Mutating an antibody Fv against a Streptomyces YwqK family antitoxin

The surface this antibody covers is mostly beta strand, with a few adjoining loops, and it carries a mixture of aromatic and charged side chains. It belongs to a YwqK family antitoxin from a Streptomyces toxin-antitoxin system. All the structures and binding outcomes here are computed, and none is measured.

Target sequence: MKTRIEEDDCDFGDDMLVYHNGEPLTGEVVTRDAEGRMISLVHYVGGITSGPQTHWYADGSKKTEGTVMRGEAVGEWRSWHANGQLSEYTLFSQHGEYMRRQRWDKDGNLTVDKSYTA

Starting Fv: VH: QVQLVQSGAEVRKPGASVTVSCKTSGYTFEDYDLVWVRQAPGQGLEWMGVISLGFHIPYFAQKFKGRVTLTRDTSTSTVFMELSSLRSDDTAIYYCARVSEEPVSGFDYETFDFWGQGTLVTVSS VL: DIVMTQSPLSLPVTPGEAASISCRSSQSLVNKLGDNELDWYLQKPGQSPQLLIYLVSKRLTGVPHRFSGSGSGTEFTLKISRVEAEDVGVYYCMQNHLLPTFGQGTKVEIK

Backbone model:
């Protein structure tokens, strides 16, 4: 069972690792705004981001979500405008390389569509 | 009116880290991505990475992964680029640039329309 | 990565003469819409780069009409019809078809 840890209880070391109670952190880290609302949930393994990430607007709607493997963005990533419209889709390879990027404006019109594969 | 103002020149020894800031004004900070480009003496321009509005995680050219961190502070409209484990071949002028989207036949084309003044980072023993 | 090769690397000109700079890419820059994703930047002495032309031939607002771009596929040209003293600097082509890469630069100077 992984414990949910507040970001304020974490130590961000000079060695680029995140620590909790003197140990490299494995678990979920919650970030809150000034009003205590959860705006980020980030998974760590051995002090490095690894696993799902979710970020929210203050009203609880999703802002960004995706997966990290050993500090590298992988797979499908999505972001939304504050009005709930999908704003960005990016597909990363297993090695963190762009495969596809798409963007939409607040009205849902596709404005960027770029493929990095043949 | 659009301005990107970078922090001053830095001198470091090999193995150290450096942070270069890029403060923006004259537009809505969150509406535009920022890229980082460097220029070593006697060499051309080299794209390093981008911090995008749609992600909290920036993207880096493979060469710089593991050594570069891009962060932002929305309250001051500032982006920070940290380069660690410095080597002598990291000596360069480092630029930030704004990514603009120009309409083209129903899609937008991304350009680098405004650039910071550049920050010289010198790495020497 | 797409390799961008410029020629010449140094181009001394007499004021009022035309200048022509070539840029070649290691693969086609044509996107699915038929646009060639090639841009031109000028870096004046002691300054940061500035965008001149995007998508081969589209001049950024404020860029003088003496600058013109052409080309398609893998071969592109920037022309300056009558070089002025203020045009001195290093010209870079850049592809934005994949992750951006720049040519080596062409230094234009008054002889």
């Amino acid at each position: 069972m992984k414990t949910r840890i507040e970001e304020d209880d974490c130590d961000f070391g000079d060695d680029m690792l995140v620590y909790h109670n003197g140990e490299p952190l494995t678990g979920e880290v919650v970030t809150r705004d000034a009003e205590g609302r959860m705006i980020s949930l980030v998974h760590y393994v051995g002090g490095i981001t690894s696993g799902p990430q979710t970020h929210w607007y203050a009203d609880g709607s999703k802002k960004t979500e995706g997966t990290v493997m050993r500090g590298e963005a992988v797979g499908e990533w999505r972001s939304w405008h504050a009005n709930g419209q999908l704003s960005e889709y990016t597909l990363f390879s297993q090695h963190g390389e762009y495969m596809r990027r798409q963007r939409w404006d607040k009205d849902g019109n596709l404005t960027v569509d770029k493929s990095y594969t043949a | 009116q659009v301005q990107l103002v970078q922090s001053g020149a830095e001198v470091r020894k090999p193995g150290a880290s450096v942070t270069v800031s890029c403060k923006t004004s004259g537009y809505t900070f969150e509406d535009y991505d920022l890229v980082w480009v460097r220029q070593a003496p006697g060499q051309g321009l080299e794209w390093m990475g981008v911090i995008s509005l749609g992600f909290h995680i920036p993207y880096f050219a493979q060469k710089f992964k593991g050594r570069v961190t891009l962060t932002r502070d929305t309250s001051t409209s500032t982006v920070f680029m940290e380069l660690s484990s410095l080597r002598s071949d990291d000596t360069a002028i480092y630029y930030c640039a704004r990514v603009s989207e120009e309409p083209v036949s129903g899609f937008d084309y991304e350009t680098f329309d405004f650039w910071g003044q550049g920050t010289l980072v010198t790495v020497s023993s | 990565d797409i390799v961008m090769t410029q020629s010449p690397l140094s181009l001394p000109v007499t004021p009022g003469e035309a200048a022509s700079i070539s840029c070649r890419s290691s693969q086609s820059l044509v996107n699915k819409l038929g646009d060639n994703e090639l841009d031109w930047y000028l870096q004046k002495p002691g300054q940061s780069p500035q965008l001149l032309i995007y998508l081969v031939s589209k001049r950024l607002t404020g860029v003088p009409h003496r600058f013109s771009g052409s080309g398609s596929g893998t071969e592109f040209t920037l022309k300056i019809s009558r070089v002025e003293a203020e045009d001195v600097g290093v010209y870079y082509c850049m592809q934005n078809h994949l992750l951006p890469t720049f040519g080596q630069g062409t230094k234009v100077e008054i002889k």

Binder residues are marked HC or LC for the heavy or light chain, and unmarked residues are the target's. Numbering is sequential along each chain. Each mutant is made from, and compared with, the best design so far, which I call the template.

We begin with HC E101Y in CDR-H3, where the glutamate forms a salt bridge with the target's Arg103. Predicted affinity improves, and this mutant becomes the template. The tyrosine hydrogen bonds to Arg103, and CDR-H2 adjusts: HC His56 gains a hydrogen bond to Glu88, HC Ile57 meets Ala73, and HC Phe55 leaves Glu88. Since HC Asp33 and HC Glu110 already pair with Arg103, a polar ring may serve better here than further negative charge.

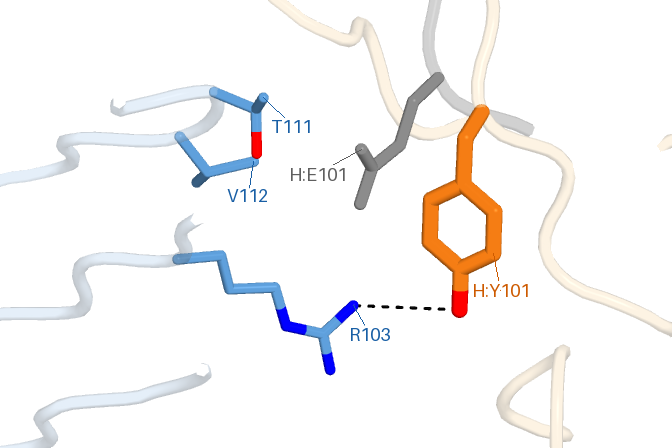
HC E101Y beside Arg103, Thr111 and Val112, with the old side chain gray, the new one orange and target residues blue. In every panel, a dashed line is a polar contact in that particular model; a bond that most other predictions lack is treated as absent in the text.

HC S52R replaces a CDR-H2 serine that only grazes Glu88 and Arg103. The mutation helps modelled binding and joins HC E101Y in the template. The arginine forms a salt bridge with Glu88, hydrogen bonds to Tyr98 and lies against Arg101. HC Phe55 settles onto Trp77 and Glu88, while HC His56 trades Glu88 for His55. Reaching Glu88 and Tyr98 apparently outweighs the cost of putting a positive charge near Arg101 and Arg103.

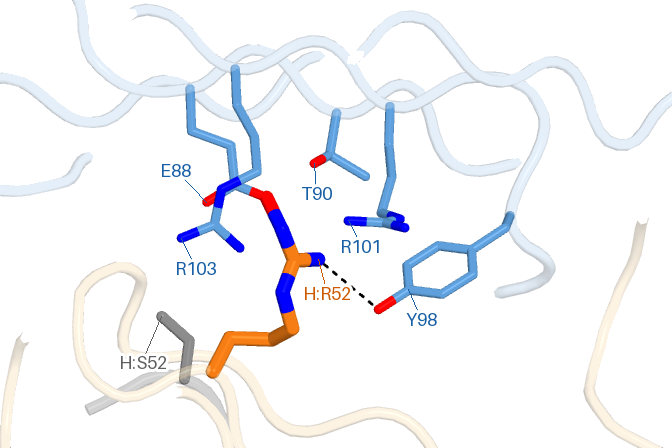
HC S52R among Glu88, Thr90, Tyr98, Arg101 and Arg103.

Further along CDR-H2, HC Y59P removes a tyrosine that rests on Phe92, Glu97 and Tyr98 and hydrogen bonds to the Tyr98 backbone. With proline there, the Fv is predicted to be neither a tighter nor a weaker binder, so the template stays. The proline makes no lasting target contact, but HC Val50 picks up Tyr98, and HC Phe55 and HC Ile57 find new partners. That repacking may make up for the missing ring.

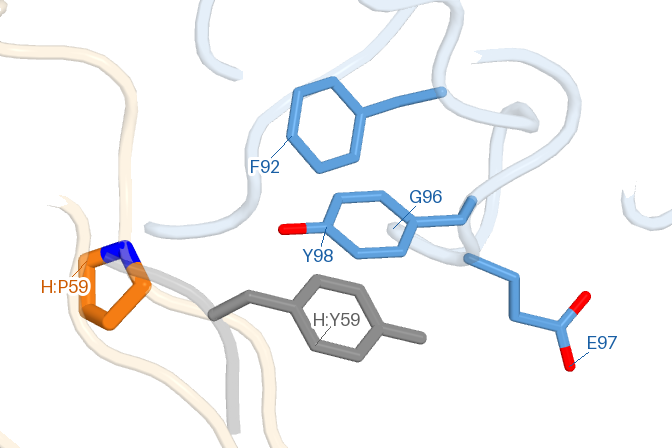
HC Y59P with Phe92, Gly96, Glu97 and Tyr98.

HC Y59F takes only the hydroxyl from the same tyrosine. Binding should persist about unchanged, and the template keeps its tyrosine. Phenylalanine still lies against Glu97 and Tyr98 but gives up Phe92 and the backbone hydrogen bond, which suggests that these add little.

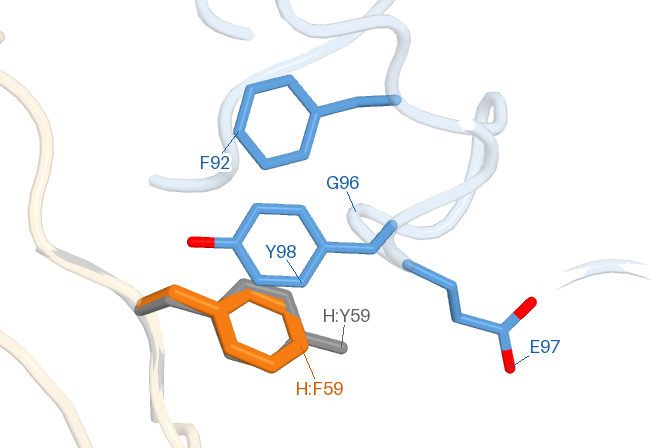
HC Y59F against Phe92, Gly96, Glu97 and Tyr98.

HC G54S adds a side chain to a CDR-H2 glycine that just brushes Thr64 and Ser79. Bearing the serine, the Fv binds with much the same computed strength, and the mutation is left out. The hydroxyl hydrogen bonds to Glu88, perhaps adding little because HC Arg52 already engages that carboxylate.

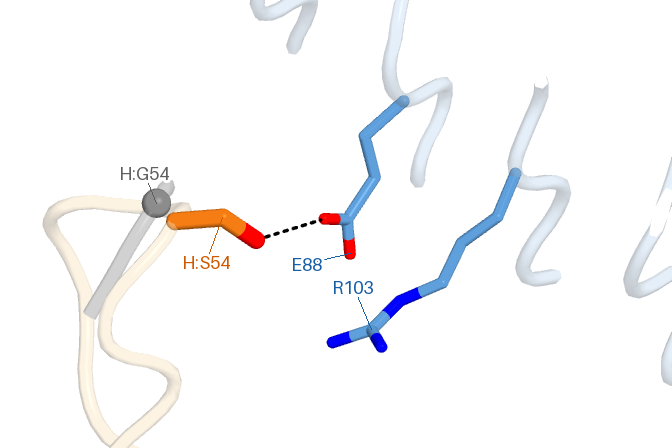
HC G54S near Glu88 and Arg103.

In CDR-L3, LC H97R replaces a histidine in marginal contact with Lys114. Introduced into the template, it leaves predicted binding essentially unchanged and is not kept. The arginine hydrogen bonds to the Ser115 backbone, but ordering so flexible a side chain may cost about what the bond returns.

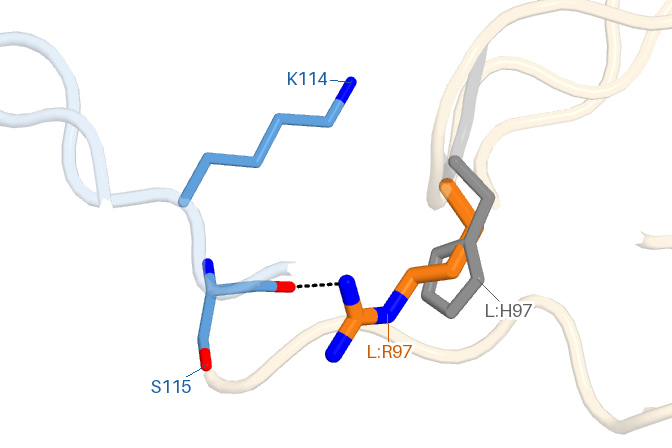
LC H97R beside Lys114 and Ser115.

HC E110A truncates the CDR-H3 glutamate that forms salt bridges with Arg101 and Arg103. Predicted affinity worsens sharply, and the glutamate stays. The mutant cannot be placed reliably on the target, so there are no new contacts to read. My inference is that these arginines need a countercharge, especially with HC Arg52 close by.

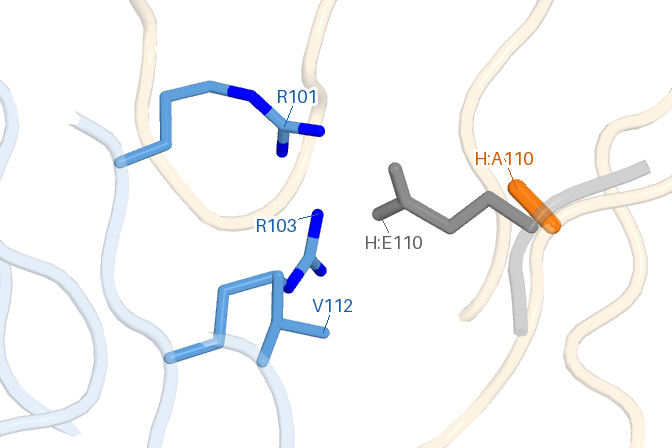
HC E110A overlaid on the template's pose, with Arg101, Arg103 and Val112.

HC F55Y adds a hydroxyl to the CDR-H2 ring that sits against Trp77, Glu88, Thr90 and Phe92. This neither helps nor hurts modelled binding, and the template stands. The tyrosine lies on Thr64 and Ser79 instead and hydrogen bonds to Thr90, while HC Tyr59 loses its bond to the Tyr98 backbone. It looks like an even exchange.

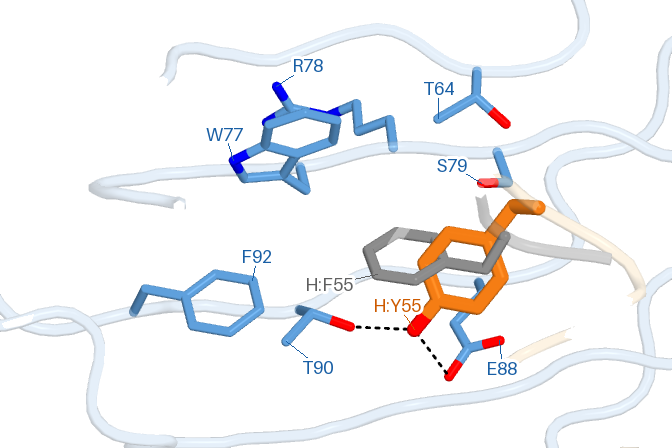
HC F55Y among Thr64, Trp77, Ser79, Glu88, Thr90 and Phe92.

HC F107W enlarges a CDR-H3 ring that leans on Leu110 and Thr111. Once it is introduced, the Fv is expected to bind about as tightly as before, so phenylalanine remains. The indole extends along the strand to Val112 and Asp113 as well, and the contacts do not explain why the extra coverage earns nothing.

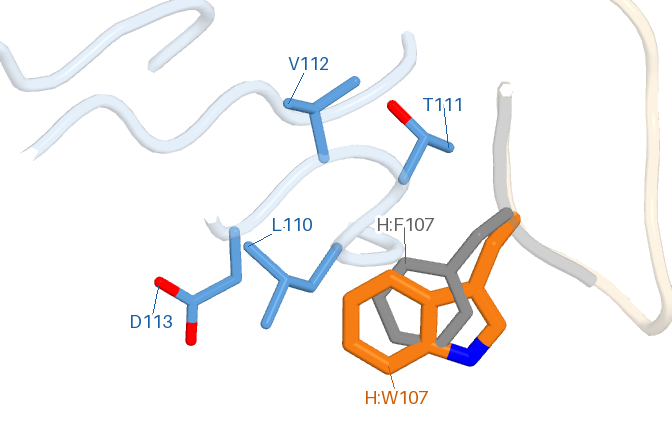
HC F107W along Leu110, Thr111, Val112 and Asp113.

HC Y59W returns to the CDR-H2 tyrosine on Phe92, Glu97 and Tyr98. With tryptophan there, the hold on the target should weaken, and the mutant is set aside. The indole touches Tyr98 and Tyr116, and LC Leu99 loses its contact with both. As proline and phenylalanine are tolerated here, the likely trouble is bulk that displaces the light chain leucine.

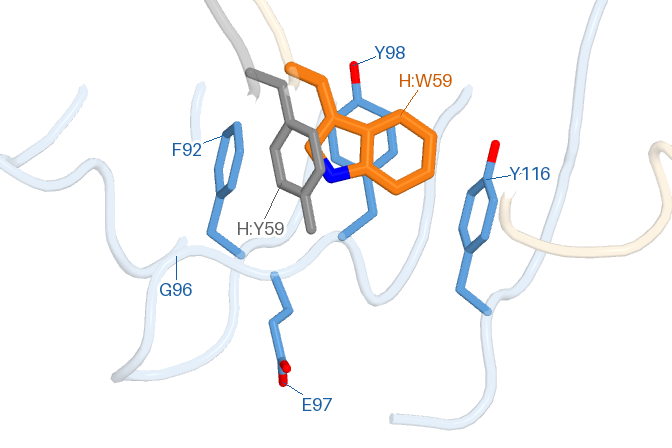
HC Y59W with Phe92, Glu97, Tyr98 and Tyr116.

LC L98I changes the branching of a CDR-L3 leucine that rests on Tyr116. The mutant binds with about the same predicted strength and is not carried forward. Isoleucine meets the same ring, so the exact shape of this side chain seems unimportant.

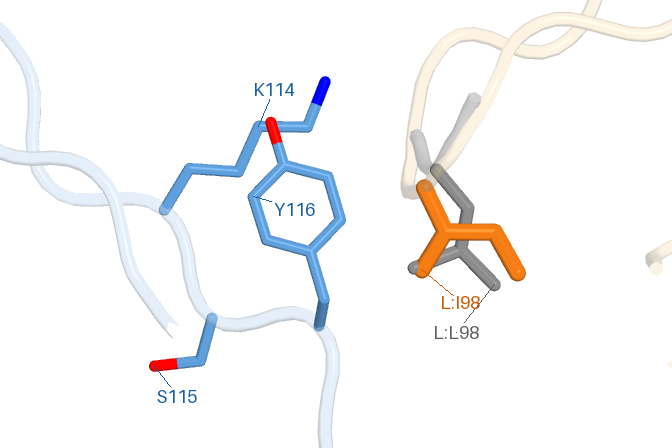
LC L98I near Lys114, Ser115 and Tyr116.

In CDR-H1, HC D33N turns an aspartate that is salt bridged to Arg103 into its neutral amide. Computed binding is greatly weakened, and the template retains the aspartate. The asparagine has no stable contact with the target, and the framework residue HC Lys65 loses its hydrogen bond to the Gly96 backbone. Because the size of the side chain hardly changes, the lost charge is the probable cause.

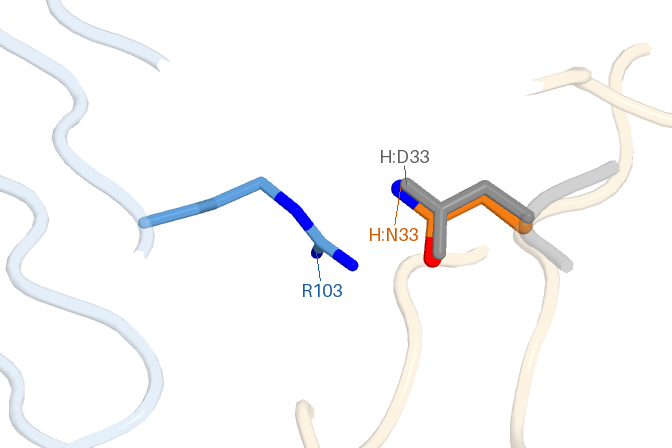
HC D33N beside Arg103.

LC L99W replaces the CDR-L3 leucine that sits against Tyr98 and Tyr116. Predicted affinity worsens, so the leucine stays. The tryptophan still touches both tyrosines, but HC Tyr59 loses Phe92 and its bond to the Tyr98 backbone, and HC Lys65 lets go of Gly96. Other mutants shed these contacts without penalty, so I suspect crowding where the two chains meet, as with HC Y59W.

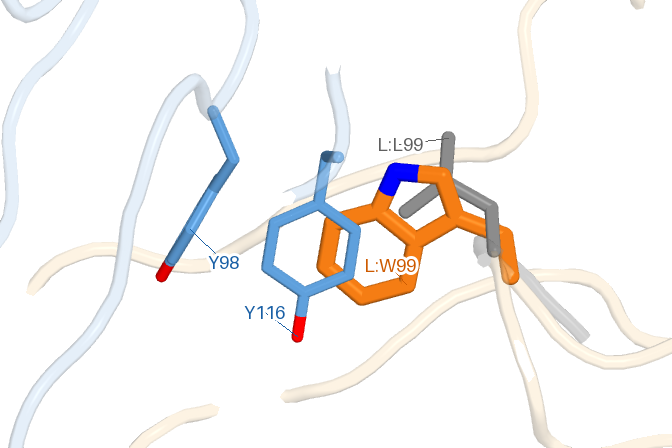
LC L99W against Tyr98 and Tyr116.

LC L98R puts a charge in place of the neighbouring leucine, the one resting on Tyr116. In the model this neither helps nor hurts, and the template is unchanged. The arginine lies along Ser115 and Tyr116 and hydrogen bonds to the Ser115 backbone. Its aliphatic stem probably does the job that leucine and isoleucine do.

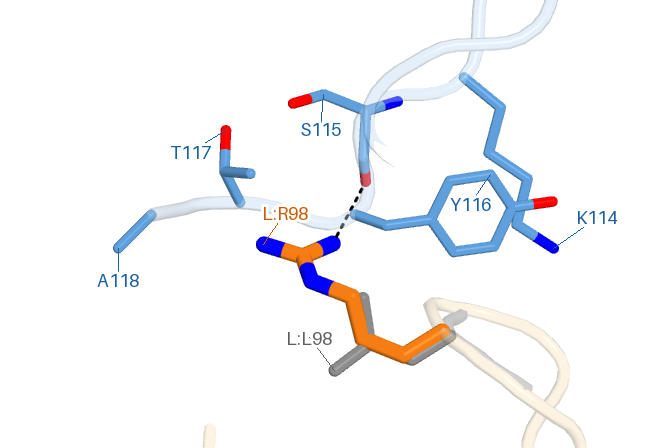
LC L98R alongside the target segment from Lys114 to Ala118.

HC H56N shrinks a CDR-H2 histidine that contacts His55, Lys63 and Thr64. The Fv becomes neither tighter nor weaker in the prediction, and histidine is retained. Asparagine keeps only a glancing contact with His55, so this part of the interface appears to contribute little.

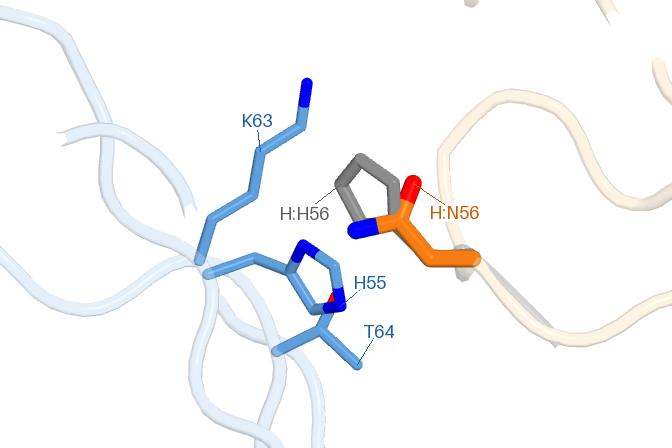
HC H56N with His55, Lys63 and Thr64.

LC N96Y replaces a CDR-L3 asparagine that hydrogen bonds to Lys114 through both backbone and side chain. Binding is expected to weaken severely, and the mutant is dropped. Only the backbone bond survives, and CDR-H3 is disturbed: HC Phe107 leaves Leu110, HC Asp108 loses its backbone pairing with Thr111, and Arg103 pairs with HC Asp108 in place of HC Glu110. The large ring probably pushes that loop out of position.

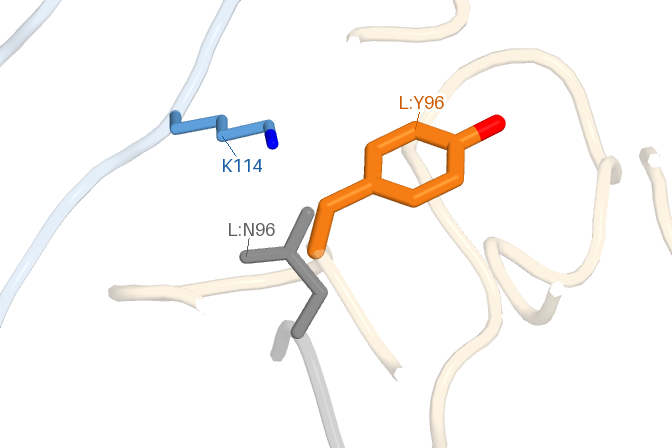
LC N96Y beside Lys114.

The best design overall carries HC E101Y and HC S52R. It is predicted to bind far better than the starting Fv, with moderate confidence in the modelled interface. In that model HC Tyr101 lies against Arg103, and HC Glu30 forms a salt bridge with Lys63.

Final Fv: VH: QVQLVQSGAEVRKPGASVTVSCKTSGYTFEDYDLVWVRQAPGQGLEWMGVIRLGFHIPYFAQKFKGRVTLTRDTSTSTVFMELSSLRSDDTAIYYCARVSYEPVSGFDYETFDFWGQGTLVTVSS VL: DIVMTQSPLSLPVTPGEAASISCRSSQSLVNKLGDNELDWYLQKPGQSPQLLIYLVSKRLTGVPHRFSGSGSGTEFTLKISRVEAEDVGVYYCMQNHLLPTFGQGTKVEIK

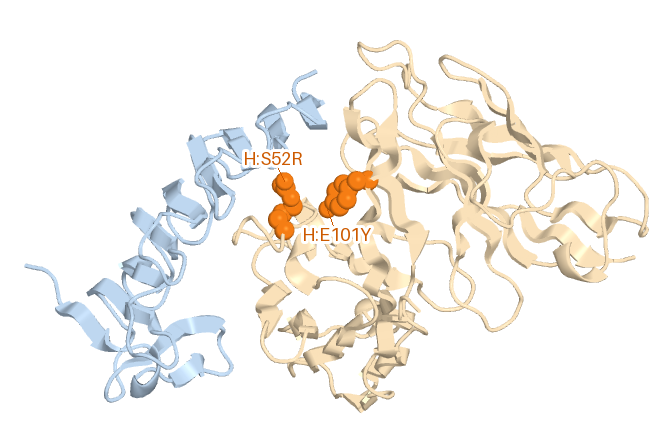
The whole final complex, with the target pale blue, the binder pale orange and the side chains of HC Arg52 and HC Tyr101 as orange spheres.

What the predictions favor above all is well placed negative charge against the target's arginines, with HC Asp33 on Arg103 and HC Glu110 on both Arg101 and Arg103. That preference does not extend to HC position 101, where tyrosine does better than glutamate. At HC position 52 they favor a long, basic side chain that reaches Glu88 and Tyr98. In the light chain they favor the compact, polar LC Asn96 at Lys114, which leaves CDR-H3 paired with the Thr111 backbone, and the medium-sized, hydrophobic LC Leu99 against Tyr98 and Tyr116.

HC positions 54, 55, 56 and 107 and LC positions 97 and 98 accept the mutations tried, but added contacts there bring no predicted gain. The things to avoid, on these predictions, are neutralizing HC Asp33 or HC Glu110, placing a large ring at LC position 96, and putting tryptophan at HC position 59 or LC position 99, where the two chains share the target's tyrosines.